# Editing a minibinder against an alphaproteobacterial transporter

Our target was a transporter from Alphaproteobacteria, possibly just one domain of it.

Target sequence: MGSNRWSVAVQPGFLFNITPKWSVDLGGDVTIYGHNRHGLGGVEVEKDASYTALGWVNYNASDKTMFSAGATASWGGAETVGSIKGADVESTTVRAAWSQMLNPTTQFLMEVGHDVDAQNTFKRDTTLTLRLAKFF

Starting minibinder: PEIYIQLLKNERGTPILLIIILDKKKNIVFYFVIAIYDAKDDEEEYEIKELIYQTRRAVVQQFDKNN

A model of the two together, with the target as the first chain:
């Protein structure tokens, strides 16, 4: 049986250009979930809204090169199966990124993230992301 | 104020609506993302969310540098 759940994420954000070299990007995410009425044994499965806070400090090394450091923190999203409520999910991740415009319409991104989980005593998951974006 | 609207798709096919609001000097003041998606489990949702965050950052940065 599939466990598909529709989700709607709404993410406001603000970009503050403090100086020509420094900017701050502050964002949020509120995600709302659909109810799953076809869980095991016909039991209703609900998921609380999830919340995420995002922040980045950006340094424009040049017009084409930017280095960033940031963090994301998430909470909420507890699931209720029938009358049994699960625990909230909490997560914190620190990040650093290198953004490079290769030409006016192409961006290369390298991002390193490290998960810090307040619910666990210790977590050292590190991720590396490489991405190429083309803008039209 | 000026409003820029862009409909995007990431590599998983998730539609992303990006709305960028500019002041009269064409500086980005506020931006807003709406995404609607299905996820099979928490791991897939994490991956979809990460792609959305990276996409919004890339577009906002490119828009900011071009304005």
């Amino acid at each position: 049986m599939g466990s598909n759940r529709w989700s709607v994420a709404v993410q406001p954000g603000f970009l503050f250009n403090i100086t020509p070299k420094w900017s701050v990007d502050l964002g949020g995410d509120v995600t709302i979930y659909g109810h799953n009425r076809h869980g095991l044994g016909g039991v209703e499965v609900e998921k609380d809204a999830s919340y995420t806070a995002l922040g980045w400090v950006n340094y424009n090394a040049s017009d084409k090169t930017m280095f960033s450091a940031g963090a994301t923190a998430s909470w909420g999203g507890a699931e209720t199966v029938g009358s049994i409520k699960g625990a909230d999910v909490e997560s914190t991740t620190v990040r650093a990124a290198w953004s490079q415009m290769l030409n006016p319409t192409t961006q290369f991104l390298m991002e390193v993230g490290h998960d810090v989980d307040a619910q666990n005593t210790f977590k050292r998951d590190t991720t590396l992301t490489l991405r190429l974006a083309k803008f039209f | 104020p000026e409003i820029y609207i862009q409909l995007l798709k990431n590599e998983r096919g998730t539609p992303i609506l990006l709305i960028i609001i500019l002041d009269k000097k064409k500086n980005i003041v506020f931006y807003f993302v709406i995404a609607i998606y299905d996820a099979k489990d928490d791991e897939e949702e994490y991956e979809i969310k990460e792609l959305i965050y990276q996409t919004r950052r890339a577009v906002v940065q490119q828009f900011d540098k071009n304005n």

Every structure and every effect on binding you will meet here was computed, not measured.

## Design 1: Q62→F

Predicted binding held with Q62→F, on the binder's helix. The glutamine had hydrogen-bonded to the backbone of target P104 and leaned against F135. Phenylalanine kept F135 and swapped the bond for contact with target M101, apparently an even trade. We stayed with the starting design.

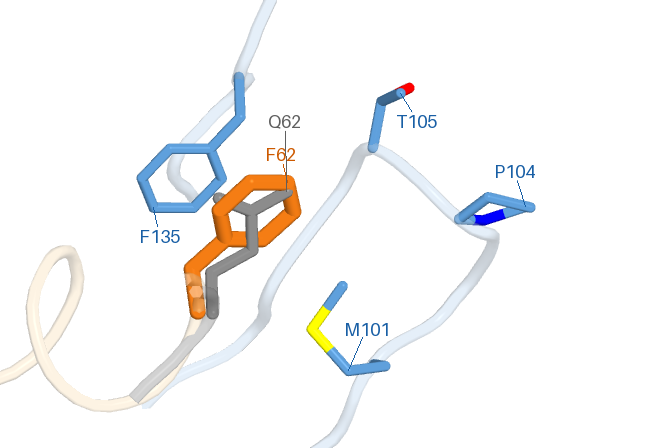
Q62→F near target M101, P104 and F135, with the old side chain gray, the new one orange and target residues blue. Each close-up shows one of several predicted models, with close polar atoms joined by dashes; the description keeps to bonds found in a majority of the models.

## Design 2: K65→Y

With K65→Y, near the end of that helix, modelled affinity was retained. The lysine had only grazed the target, whereas tyrosine rested against its D63, K64, M101 and P104. Extra contact brought no clear benefit, and the edit was dropped.

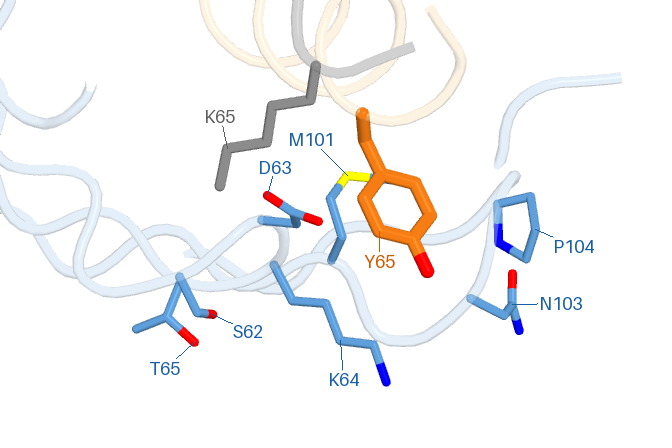
K65→Y beside target D63, K64, M101 and P104.

## Design 3: Y37→R + E45→H

Y37→R + E45→H was predicted to bind more loosely. On the binder's third strand, arginine kept the backbone bond to target S7 but lost the ring's packing there. On the helix, histidine gave up glutamate's hydrogen bond to target Y33, while gaining contacts with target R5 and S7. Both edits made the binder more positive near target R5, which may have hurt, but we could not assign blame. Neither was kept.

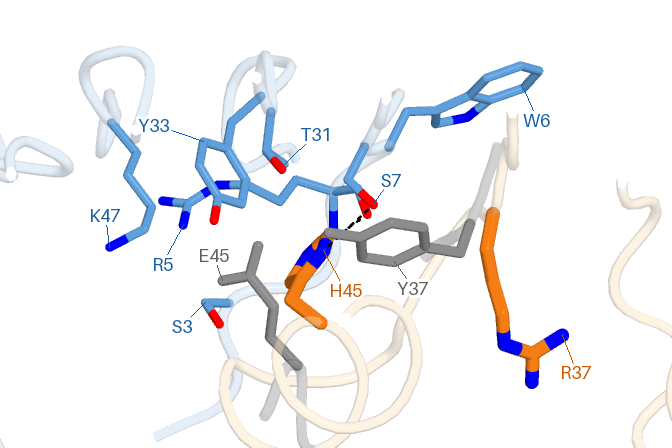
Y37→R + E45→H with target R5, S7 and Y33.

## Design 4: Y53→F

Computed binding stayed level with Y53→F. This helix tyrosine had sat against target Q11, D29 and L54, hydrogen-bonding to D29. Phenylalanine lost the bond, kept the packing and added target T52, so the hydroxyl looked dispensable. The starting design remained the best so far.

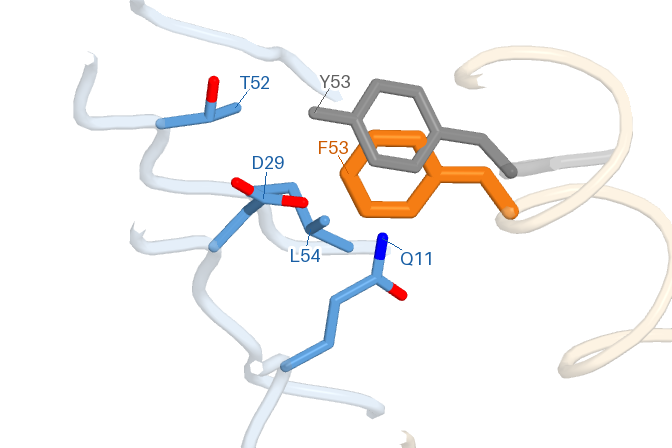
Y53→F among target Q11, D29, T52 and L54.

## Design 5: E11→A

Predicted affinity was essentially unchanged by E11→A. This binder loop glutamate had only brushed target R131, and alanine made no lasting contact. There was probably little to lose, and we left the edit behind.

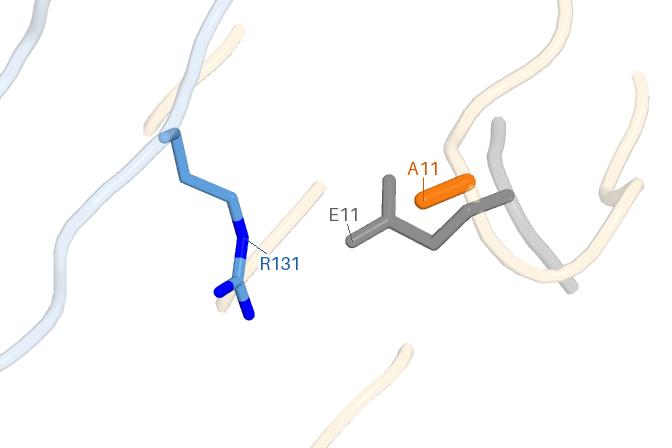
E11→A near target R131.

## Design 6: F32→A + Y53→D

F32→A + Y53→D bound more tightly in the model. Notice that both edits removed aromatic packing: strand residue F32 had covered target V10 and P12, helix residue Y53 had covered target Q11, D29 and L54, and their replacements hardly reached the target.

Elsewhere, binder R56 and R57 formed salt bridges with target D25 and E111, respectively, and binder Y46 hydrogen-bonded to target R95. Perhaps less bulk let the helix settle differently. Neither edit could be credited alone, and together they became the best design so far.

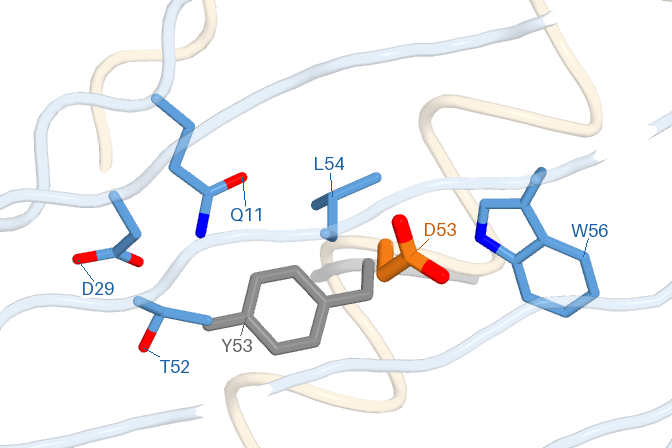
Y53→D, one edit of the pair, near target Q11, D29, L54 and W56.

## Design 7: D42→R

Predicted binding held steady with D42→R, early in the helix. Aspartate had paired with target K47 while sitting close to the like-charged E79. Arginine paired with E79 instead and bonded to the backbone of target N120. Exchanging salt-bridge partners seemed to break even, so D42 stayed.

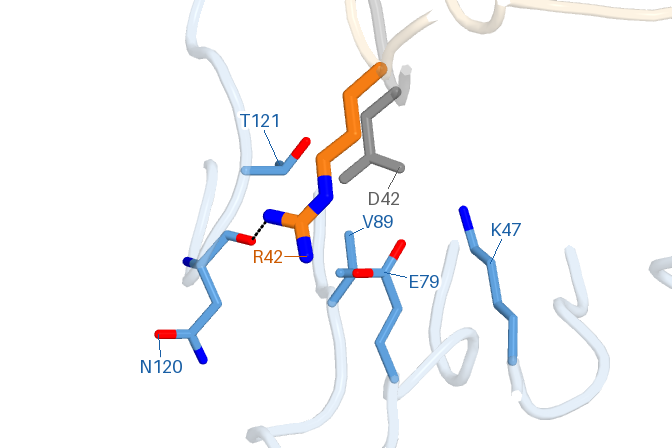
D42→R near target K47, E79 and N120.

## Design 8: K65→Q

With K65→Q, modelled affinity rose above the best design so far. Lysine had by now been bonding to the backbone of target S62 and D63. Glutamine lay against target M101 instead, while binder Q61 gained bonds to the backbone of target K64 and S99.

Remember, though, that tyrosine had also reached M101, in the starting design, without benefit. A smaller neutral side chain may have suited this spot, but the contacts did not settle why. We carried Q65 forward.

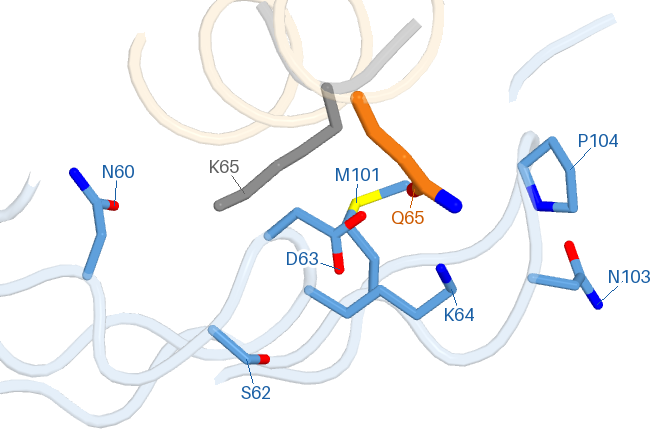
K65→Q near target S62, D63 and M101.

## Design 9: A58→M

A58→M was expected to bind more loosely. The helix alanine had nestled against target F135, whereas methionine reached toward Q107 and L109. Meanwhile binder Q62 lost its bond to target P104, and Q65 left target M101. The longer side chain plausibly disturbed how the helix sat, and we kept alanine.

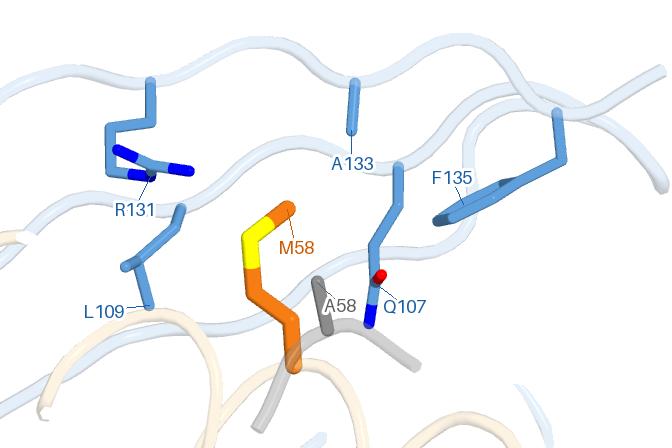
A58→M among target Q107, L109 and F135.

## Design 10: V29→T

Predicted binding improved greatly with V29→T, on the third strand. Valine and threonine made the same backbone hydrogen bond to target L15, so the residue's own contacts did not explain it. Nearby, however, binder N27 gained packing against target F16 and hydrogen bonds with N17, extending the strand pairing.

Threonine has valine's branched shape but is more polar, and it may have helped this end of the strand line up. This became the best design so far.

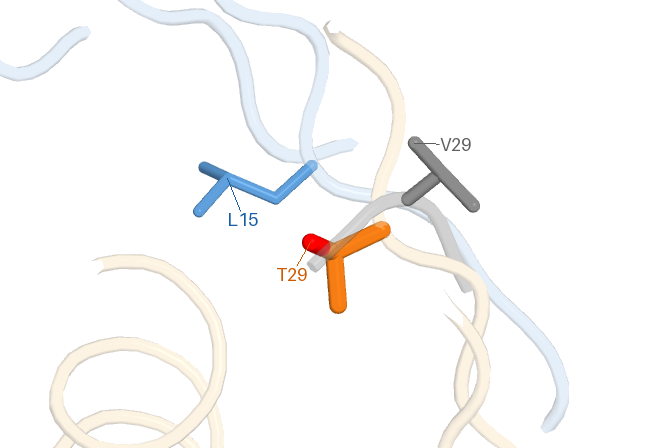
V29→T beside target L15.

## Design 11: Q54→S

Modelled affinity fell with Q54→S. From the middle of the helix, glutamine had lain across target L109, E111 and R131, hydrogen-bonding to E111. Serine scarcely reached that surface, and binder Y46 also lost its contacts with target R95, D115 and R124. Length seemed to matter here, so we kept Q54.

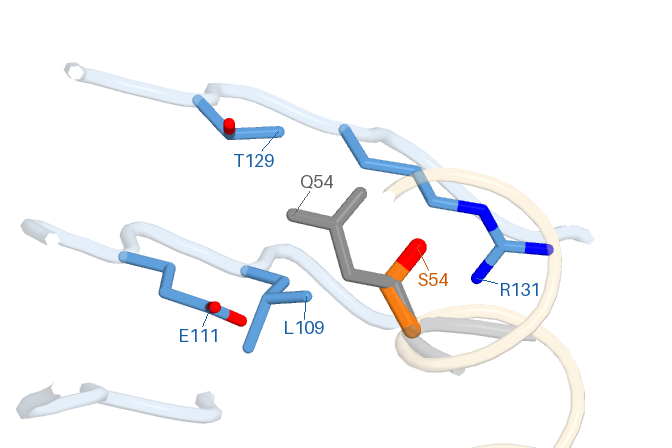
Q54→S over target L109, E111 and R131.

## Design 12: Q62→F

Q62→F, now made in the best design so far, was predicted to bind much like its parent. Glutamine and phenylalanine both simply rested on target F135. Again the aromatic ring offered no evident advantage, and it was not kept.

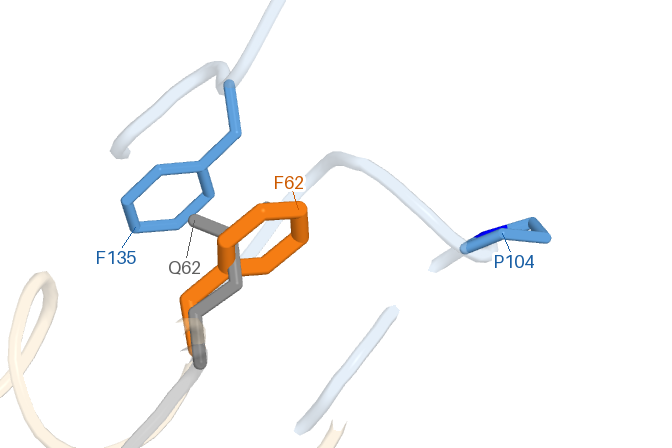
Q62→F beside target P104 and F135.

## Design 13: K40→E

Computed binding was maintained with K40→E, in the loop between the binder's strand and helix. Both side chains only skimmed the target's first few residues, which probably explained why reversing the charge mattered so little. K40 stayed.

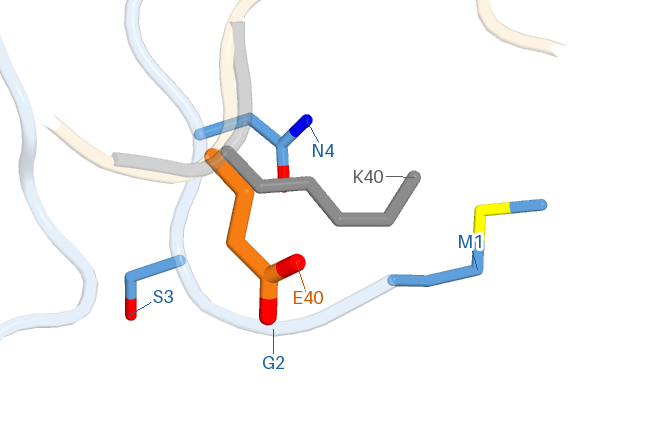
K40→E near target M1, G2, S3 and N4.

## Design 14: F30→Y + E50→Q

Predicted affinity dropped with F30→Y + E50→Q. On the strand, tyrosine lay against target F14 just as phenylalanine had. On the helix, neutral glutamine gave up glutamate's salt bridges to target R95 and R124. Binder N27 also lost some of its hold on target F16 and N17. This design alone could not tell us which edit was responsible, and both were discarded.

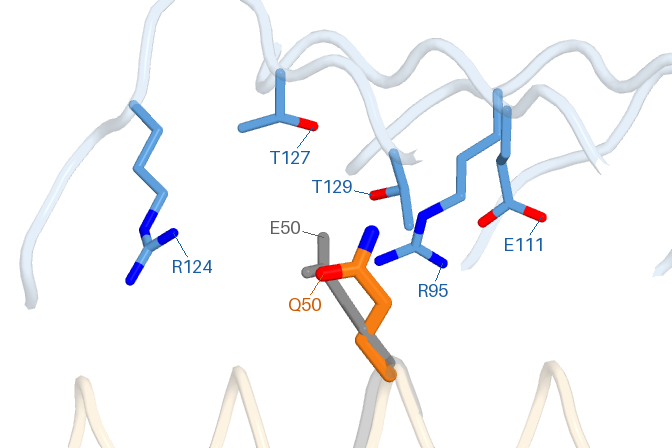
E50→Q, one edit of the pair, near target R95 and R124.

## Design 15: K24→G + Y31→A

K24→G + Y31→A bound far more loosely in the model. K24, on the binder's second strand, had only grazed target N17, and glycine made no stable contact. Y31, on the third, had spread over target P12, G13 and F14 and hydrogen-bonded to D25. Alanine kept only the backbone bond to G13, and binder N27 lost its pairing with target N17.

Losing the tyrosine was the natural suspect, but glycine can destabilize a strand, and neither edit was tested alone. We kept neither.

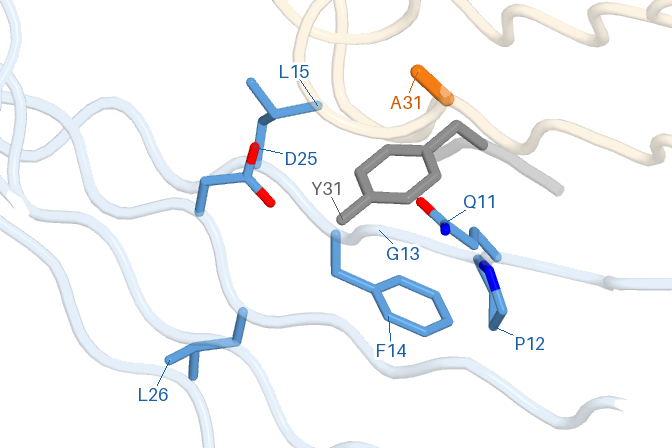
Y31→A, one edit of the pair, over target P12, G13, F14 and D25.

## Design 16: F30→N

Predicted binding held with F30→N. Asparagine largely gave up the ring's contact with target F14, while binder A39 and K40 gained backbone bonds to target R5 and S3. The ring appeared nonessential, though with no gain we kept F30.

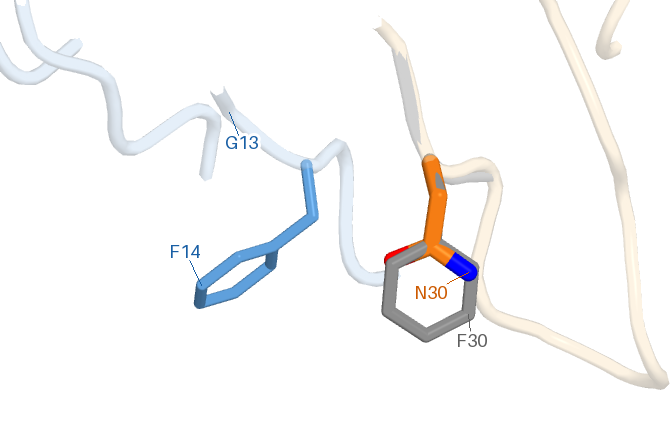
F30→N beside target G13 and F14.

## Design 17: Y37→F

Modelled affinity was preserved with Y37→F. Phenylalanine kept both the backbone bond and the packing against target S7, unlike the earlier arginine, which kept only the bond. The hydroxyl seemed unnecessary, and the best design so far stood.

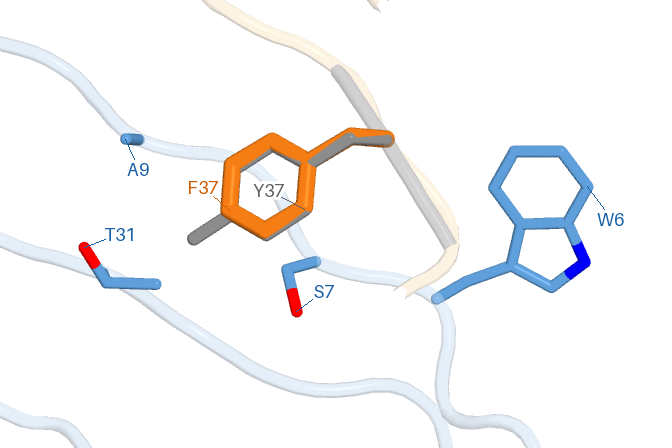
Y37→F beside target S7.

## Design 18: E50→Q

E50→Q on its own was predicted to bind about as well as the best design so far, and was not kept. The salt bridges to target R95 and R124 vanished again, this time at no clear cost. That suggested design 14 had suffered from F30→Y or from the combination, although tyrosine's own contacts showed no reason why.

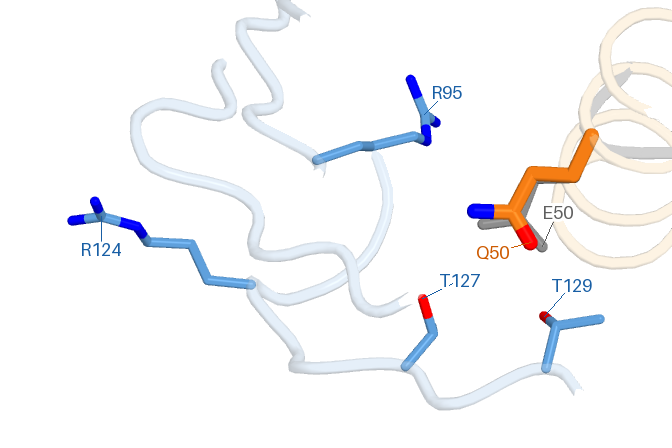
E50→Q near target R95, R124, T127 and T129.

## What this target wants from a binder

The overall best was design 10, carrying V29→T + F32→A + Y53→D + K65→Q. It was predicted to bind far better than the start, with a confidently modelled interface.

Final sequence: PEIYIQLLKNERGTPILLIIILDKKKNITFYAVIAIYDAKDDEEEYEIKELIDQTRRAVVQQFDQNN

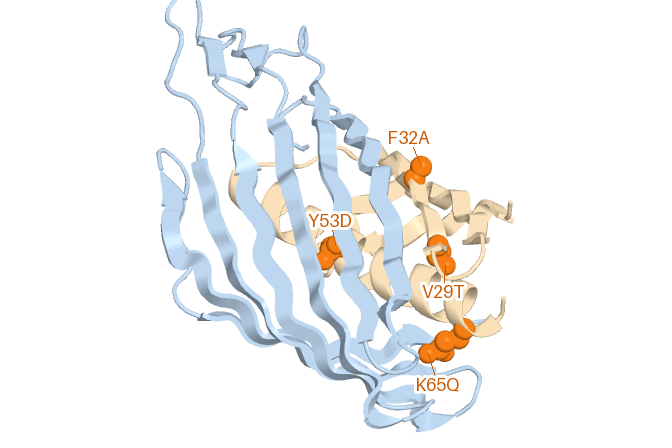
The final complex, with the target pale blue, the binder pale orange and side chains that differ from the start as orange spheres.

So what should you take home? The predictions favored a binder strand paired backbone to backbone along target S7 to N17, through binder positions 37, 35, 33, 31, 29 and 27. They preferred threonine to valine at 29, and probably favored a tyrosine at 31 that could cover target P12 to F14 and bond to D25. Either aromatic ring tried at 37 served.

On the helix, they favored a small residue at 58, a long polar glutamine at 54 reaching target E111, and glutamine at 65. Smaller side chains at 32 and 53 were favored as a pair, accompanied by salt bridges from binder R56 and R57 to target D25 and E111.

The predictions argued against lengthening position 58, shortening 54, and the pairs Y37→R + E45→H, F30→Y + E50→Q and especially K24→G + Y31→A. Added rings at 62 or 65 earned nothing, and single charge edits at 11, 40, 42 and 50 made little difference. What they favored above all was an extended strand pairing, with side chains sized to let the helix lie alongside it.